Mutating a nanobody against a putative RNA-directed DNA polymerase

The target was a putative RNA-directed DNA polymerase from the 50 kb inversion clade, possibly a single domain of it.

Target sequence: MSKFDIEKFDGKISFSIWRVQMRVVLIQSRLKKVLDGKSKKPTSMTDDQWDELDEKTLSSIQLCLSNEVLLEVANKETVAALWLKLETLYMT

Starting nanobody, numbered sequentially along the chain: EVQLVESGGGLVQAGGSLRLSCAASGSLSKNYDMGWYRQAPGKQRVVVASIESDGTTYYSNSVKGRFTISRDNAKNTVYLQMNSLKPEDTAVYYCWLIDDKDNLYWGQGTQVTVSS

Structure prediction before any mutation:
Amino acid sequence: MSKFDIEKFDGKISFSIWRVQMRVVLIQSRLKKVLDGKSKKPTSMTDDQWDELDEKTLSSIQLCLSNEVLLEVANKETVAALWLKLETLYMT
Amino acid sequence: EVQLVESGGGLVQAGGSLRLSCAASGSLSKNYDMGWYRQAPGKQRVVVASIESDGTTYYSNSVKGRFTISRDNAKNTVYLQMNSLKPEDTAVYYCWLIDDKDNLYWGQGTQVTVSS
């Protein structure tokens, strides 16, 4: 994510353009599958490798959220859970 | 594999307009999304706009109301009409394409320079 300047999502800007921004960044970093959850784990990857990848991806997404939004999703421990919560709260 | 070729960049005075084009070629999927990022000197890339295969558009706050993204599916080409240009819009503009298998492709970039 260090190669992209990501506008933080604050709940006031369009979630849709922020979601596009995140999709581009995650695809570029080969992390988009983490959004889809553990059912998308490659068979060549161990569960420990997936968990490490998920943790890193989770931290990266959280850094792209304002403190106000982060409080709404701070208890989510996987990317898939955090992403689903964001979509539930903001995609309408 | 997909190739993207941007064109339409150049030097323009503040308040002016430019129209960027990005033509896609190669093994294109039935549905794909396209859009633009830009990178100002010494800065990282930032999202500008996107357009989905169905024509739905999204814009960053910094360009909303001034820029218009559009597409011509017959030509596999996306356009960025940039109006009311400001010096802070000076950047290399990169076209991108995401196909229906989540493959991401980048163009080479086209320079836009807005003088005051």

All structures and outcomes described here come from computational prediction, and no affinity was measured.

The first design introduced Leu104Arg into the starting nanobody, which served as the parent sequence. Leu104, in CDR3, had packed against Ile27 and Gln28 of the target. Predicted binding was reduced, and the mutant could not be placed reliably on the target. A long, charged side chain was probably a poor substitute for leucine against the nonpolar Ile27.

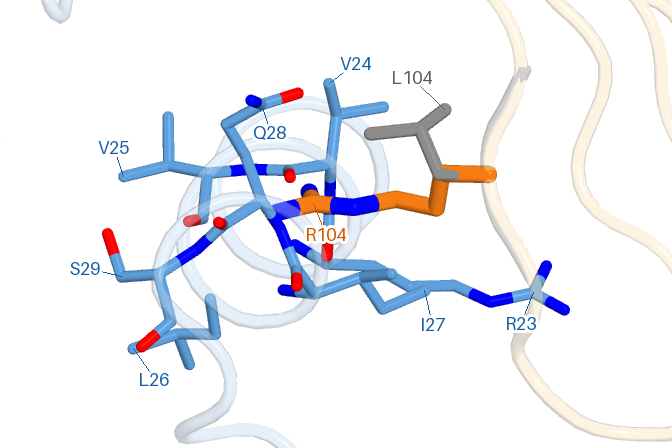
Leu104Arg is overlaid on the parent's pose near target Ile27 and Gln28, with the old side chain gray, the new one orange and target residues blue. Dashes in these pictures mark polar contacts in a single prediction; the description keeps to bonds found in a majority of the models.

The next mutation was Asp102Leu, also in CDR3. Asp102 had formed salt bridges with target Arg23 and Lys32 and rested against Ile27. The change reduced predicted binding and left no dependable pose. Leucine resembles aspartate in size but cannot pair with a positive residue, which suggested that the charge mattered.

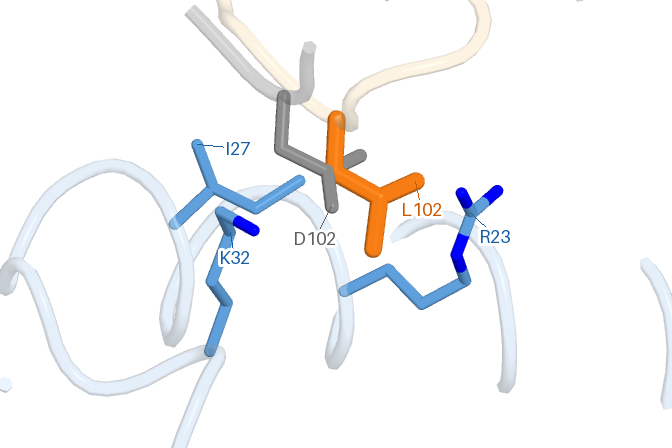
Asp102Leu is shown with target Arg23, Ile27 and Lys32.

Asp102Tyr replaced the same partner of target Arg23 and Lys32 with an aromatic residue. Predicted binding was reduced, and the arrangement of the complex was uncertain. Although tyrosine can form hydrogen bonds, its neutral hydroxyl apparently could not stand in for a carboxylate.

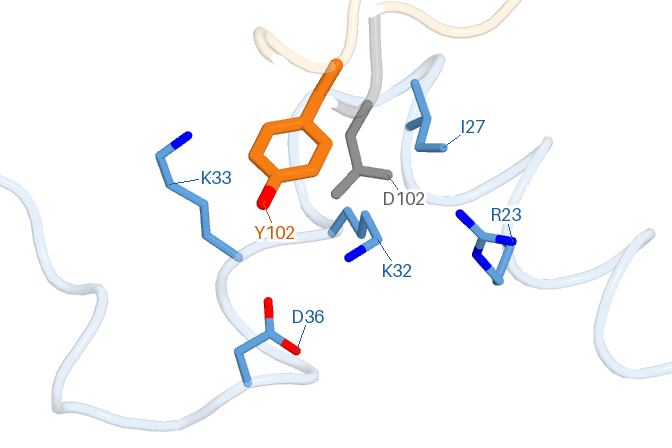
Asp102Tyr is shown with target Arg23, Ile27, Lys32 and Asp36.

In CDR1, Lys30Ser shortened a residue that had no consistent contact with the target. Predicted binding was essentially unchanged, and the parent sequence was kept. The serine made no lasting contact either. Elsewhere, a hydrogen bond from nanobody Tyr37 to the backbone of target Gln21 disappeared, with no evident cost.

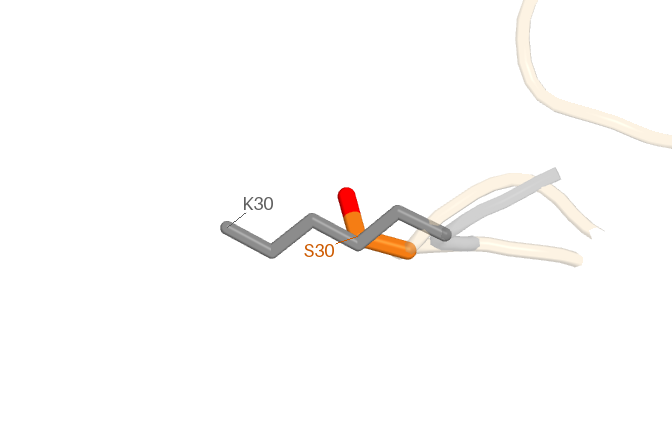
Lys30Ser is shown, with no target residue near enough to be drawn.

Ile98Phe enlarged a CDR3 side chain that had lain against Arg23, Val24 and Ile27 on a target helix. This design had reduced predicted binding and no trustworthy pose. Both residues are hydrophobic, so the likely difficulty was shape: a broad, rigid ring may not fit where the branched isoleucine did.

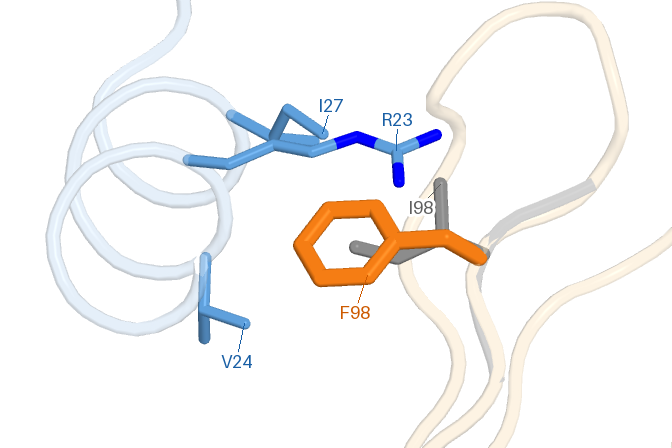
Ile98Phe is overlaid on the parent's pose beside target Arg23, Val24 and Ile27.

Tyr58Phe removed the hydroxyl from a CDR2 residue that packed against target Ser16 and Ile17. Predicted binding stayed about the same, and the mutation was not retained. Phenylalanine touched the same residues, suggesting that the hydroxyl had contributed little.

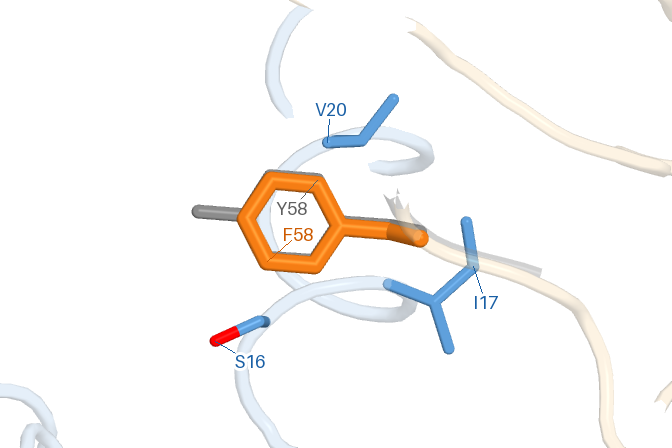
Tyr58Phe is shown with target Ser16, Ile17 and Val20.

Asp102Glu lengthened the side chain that bridged target Arg23 and Lys32 by one methylene group. Predicted binding was effectively unchanged, so the parent kept its aspartate. Glutamate preserved the salt bridge to Arg23 but lost the contacts with Lys32 and Ile27. The pairing of a negative charge with Arg23 therefore seemed to be the important feature.

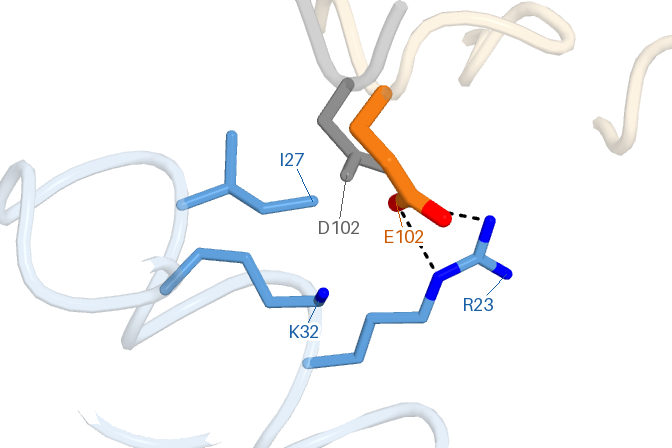
Asp102Glu is shown with target Arg23, Ile27 and Lys32.

Asp102Trp put a large indole ring in place of the carboxylate facing target Arg23 and Lys32. Predicted binding was reduced, and no pose could be assigned with confidence. As with leucine and tyrosine, the probable cause was loss of the charge pairing.

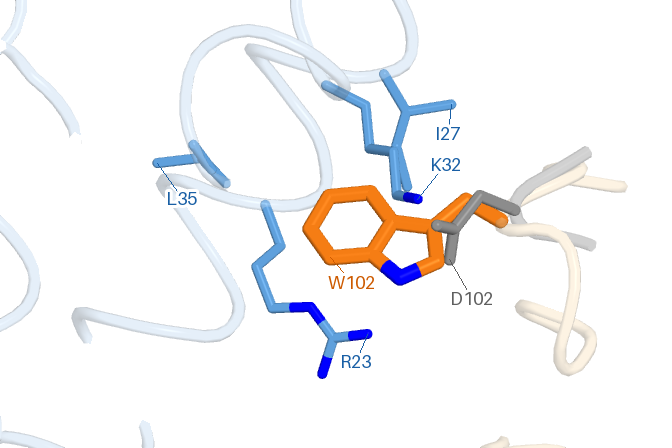
Asp102Trp is shown with target Arg23, Ile27, Lys32 and Leu35.

The following design carried Tyr59Phe, at a CDR2 position that only grazed target Ile17. Predicted binding was improved, and this design became the parent sequence. Phenylalanine also made only marginal contact with Ile17. The other difference was that nanobody Asp102 now lay near the similarly charged target Asp36, which would not be expected to help. The contacts did not explain the gain.

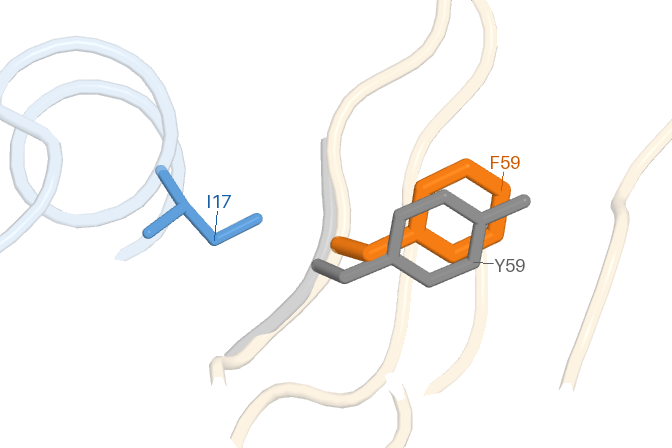
Tyr59Phe is shown with target Ile17.

On this new parent, Asp99Pro altered a CDR3 residue that had just brushed target Arg23. Predicted binding was greatly reduced, and the nanobody had no well-defined placement. So slight a contact could hardly account for the loss. Aspartate may have supported the shape of the loop, which proline would constrain, or supplied useful negative charge near Arg23.

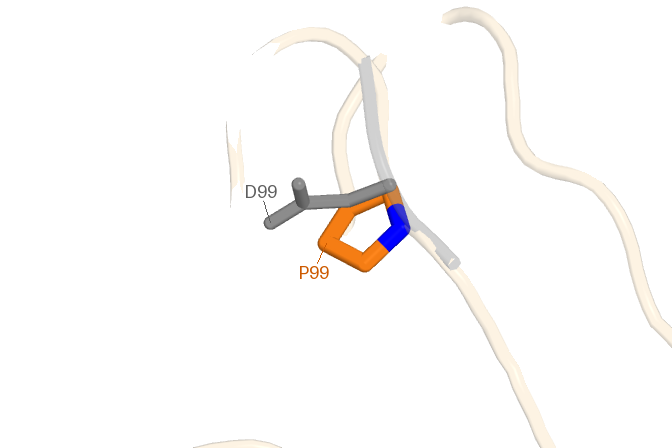
Asp99Pro is overlaid on the parent's pose, with no target residue near enough to be drawn.

Asp99Arg reversed the charge at the same position, on the fringe of target Arg23. Here too predicted binding was greatly reduced, with no reliable pose. Since such different replacements both fared poorly, loss of the aspartate itself was a plausible common cause, whether through its charge or its role in the loop.

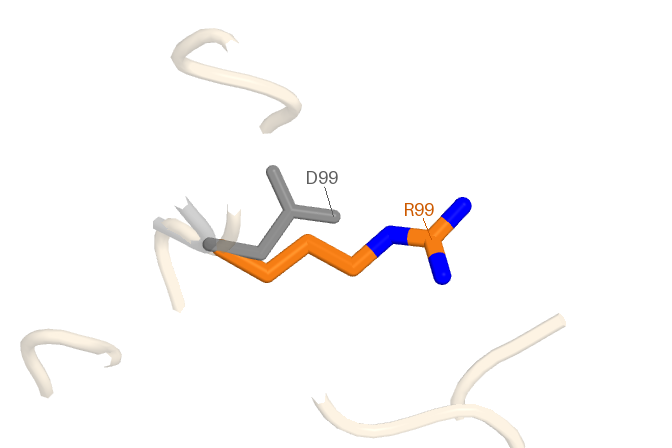
Asp99Arg is overlaid on the parent's pose, with no target residue near enough to be drawn.

Leu104Gly removed the side chain that packed against target Ile27 and Gln28. The result was reduced predicted binding. The nanobody adopted a different pose, in which the backbone of Gly104 hydrogen-bonded to the backbone of target Lys38 and Ser39. Together with the arginine result, this suggested that the leucine's nonpolar packing helped hold the original pose.

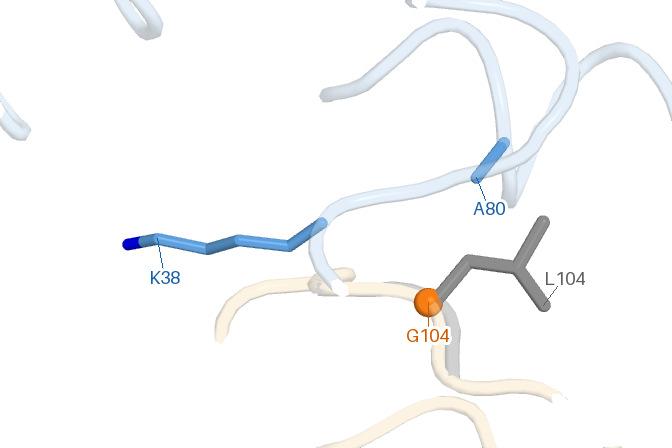
Leu104Gly is shown with the parent overlaid on the new pose, near target Lys38 and Ala80.

Asp102Arg placed a positive charge where aspartate had paired with target Arg23 and Lys32, touched Ile27 and approached Asp36. Predicted binding was sharply reduced, and the pose was unresolved. Any attraction to Asp36 was presumably outweighed by the lost salt bridges and by repulsion from the basic residues.

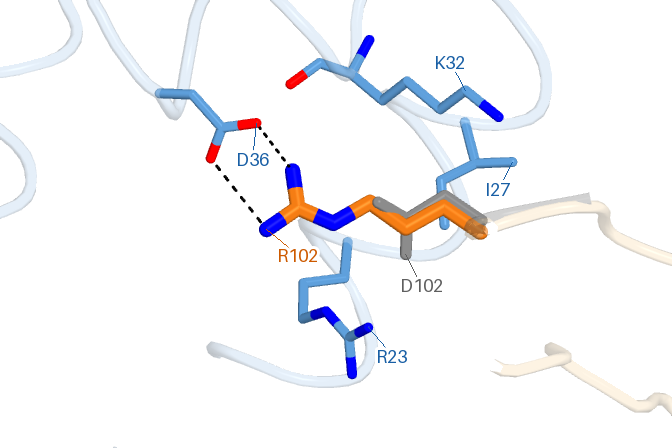
Asp102Arg is shown with target Arg23, Ile27, Lys32 and Asp36.

Ile98Thr changed a residue that, in the current parent, packed against target Arg23 and Ile27. A large reduction in predicted binding followed, and no credible pose emerged. Threonine is branched like isoleucine, but it is smaller and more polar, and probably offered too little nonpolar surface to the helix.

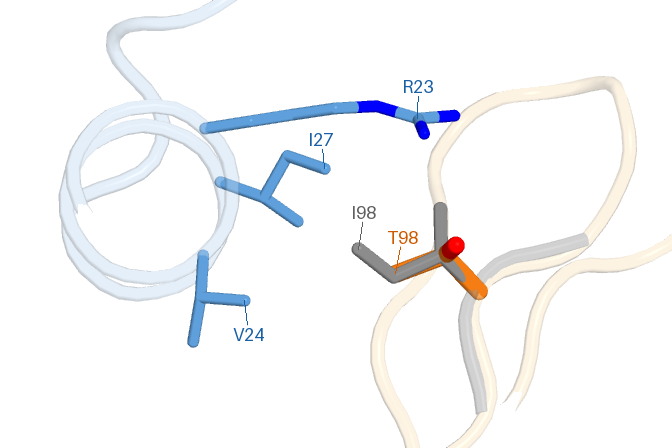
Ile98Thr is overlaid on the parent's pose beside target Arg23, Val24 and Ile27.

Asp102Tyr was then made in the parent containing Phe59, where the aspartate bridged target Arg23 and Lys32 and lay close to Asp36. Predicted binding was greatly reduced, again without a dependable pose. Relieving the possible repulsion from Asp36 evidently did not compensate for giving up the salt bridges.

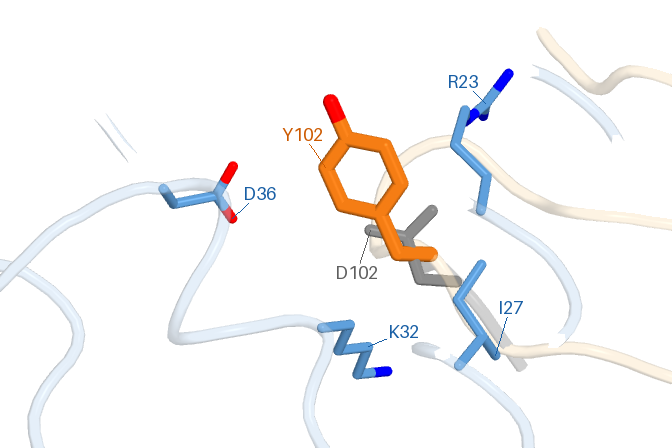
Asp102Tyr is shown in the Phe59 background with target Arg23, Ile27, Lys32 and Asp36.

Tyr58Asp exchanged the ring resting on target Ser16 and Ile17 for a short acidic side chain. This improved predicted binding, and the design became the parent sequence, carrying both Asp58 and Phe59. The aspartate hydrogen-bonded to target Ser14 and Ser16 while still touching Ile17. Nanobody Gln44 lost its packing against target Asp5, as did nanobody Trp96 against target Val24. The serines lie at the start of a helix, where a carboxylate is often well accommodated, and it probably made polar contacts that neither aromatic residue had provided.

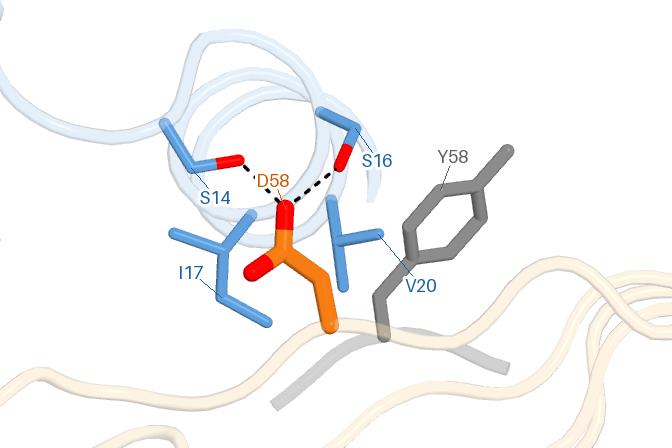
Tyr58Asp is shown with target Ser14, Ser16, Ile17 and Val20.

Ile98Glu introduced a negative charge at the position packed against target Arg23 and Ile27. Predicted binding was greatly reduced, and the complex had no reliable arrangement. A nearby arginine was thus no guarantee that an acid would suit the site. All three substitutions at position 98 pointed to a need for an aliphatic side chain of about isoleucine's size.

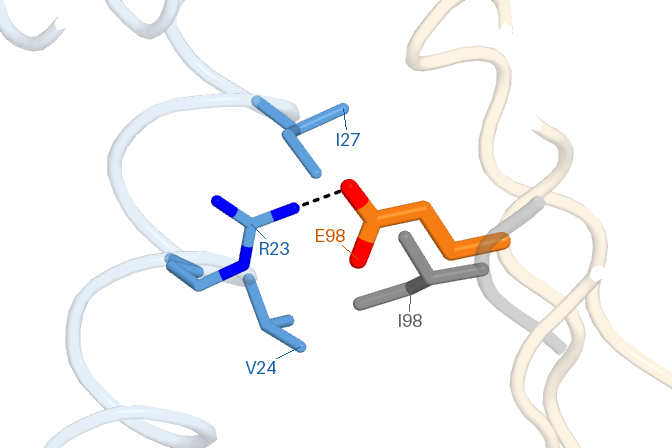
Ile98Glu is overlaid on the parent's pose beside target Arg23, Val24 and Ile27.

Asp102Trp was tested in the parent containing Asp58 and Phe59, where Asp102 still paired with target Arg23 and Lys32 and sat near Asp36. Predicted binding was reduced. This time a pose was obtained, with the tryptophan packed against target Arg23, Ile27, Lys32 and Leu35, and a new hydrogen bond from the backbone of nanobody Lys101 to target Lys32. Even this broader contact apparently could not replace the charge pairing.

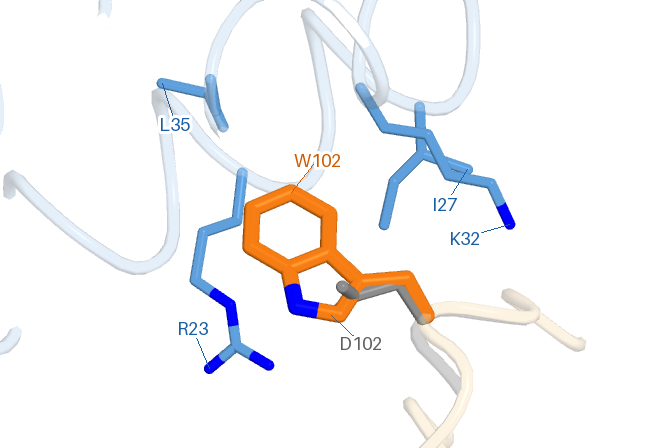
Asp102Trp is shown in the Asp58 and Phe59 background with target Arg23, Ile27, Lys32 and Leu35.

Glu52Leu made a CDR2 position hydrophobic where the glutamate had formed no persistent target contact. Predicted binding was improved, and the mutation was kept. Leucine lightly touched target Val20. Nanobody Gln44 regained its packing against target Asp5, and nanobody Asp58 now packed against target Ser16 instead of hydrogen-bonding to it. Replacing an unpaired charge near a nonpolar patch may have helped, although the new contact was too faint to establish the reason.

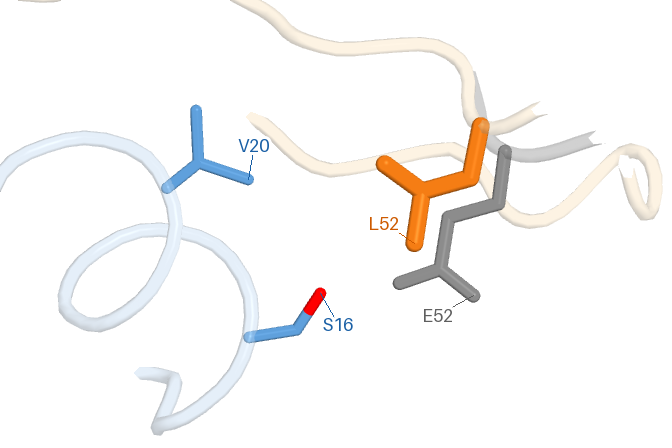
Glu52Leu is shown with target Ser16 and Val20.

This design, combining Glu52Leu, Tyr58Asp and Tyr59Phe, was the best overall. Its predicted binding was greatly improved over that of the starting nanobody, although the modelled interface was only moderately confident.

Final sequence: EVQLVESGGGLVQAGGSLRLSCAASGSLSKNYDMGWYRQAPGKQRVVVASILSDGTTDFSNSVKGRFTISRDNAKNTVYLQMNSLKPEDTAVYYCWLIDDKDNLYWGQGTQVTVSS

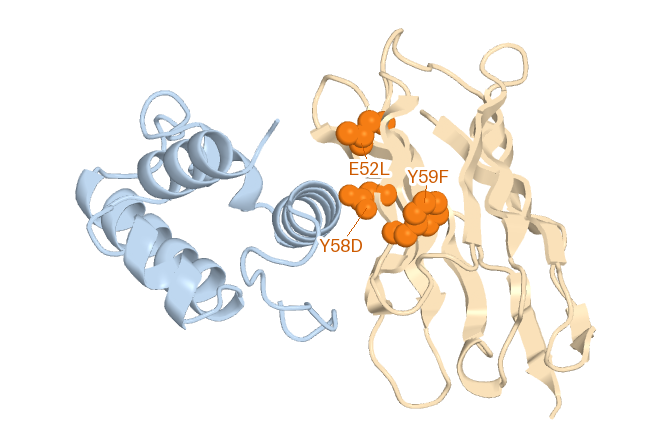
The final complex is shown with the target pale blue, the nanobody pale orange and the side chains of Leu52, Asp58 and Phe59 as orange spheres.

The predictions favored a binder that covered the target helix running from Ser16 to Gln28 with nonpolar side chains and placed acidic ones near its polar residues. In CDR3, they favored isoleucine at 98 against target Arg23 and Ile27, leucine at 104 against target Ile27 and Gln28, and a carboxylate at 102 to pair with target Arg23, with aspartate also reaching Lys32. Asp99 was worth keeping despite its minimal contact. In CDR2, they favored aspartate at 58 beside target Ser14 and Ser16, leucine at 52 near target Val20 and, for unclear reasons, phenylalanine at 59.

The rest of the modelled interface was never mutated, so its preferences remained untested. Nanobody Asp33 formed a salt bridge with target Arg23, while nanobody Tyr37, Val47, Ser50, Trp96 and Trp106 together covered target Phe4, Ile17, Val20, Gln21 and Val24. Trp106 also hydrogen-bonded to target Gln28, and the framework residues Gln44 and Arg45 held the target's N-terminal segment from Ser2 to Asp5.

The predictions disfavored neutral or positive residues at nanobody position 102, aromatic or polar replacements at 98, proline or arginine at 99, and arginine or glycine at 104. Every mutation that improved predicted binding lay in CDR2, whereas CDR3 tolerated only the conservative exchange of Asp102 for glutamate.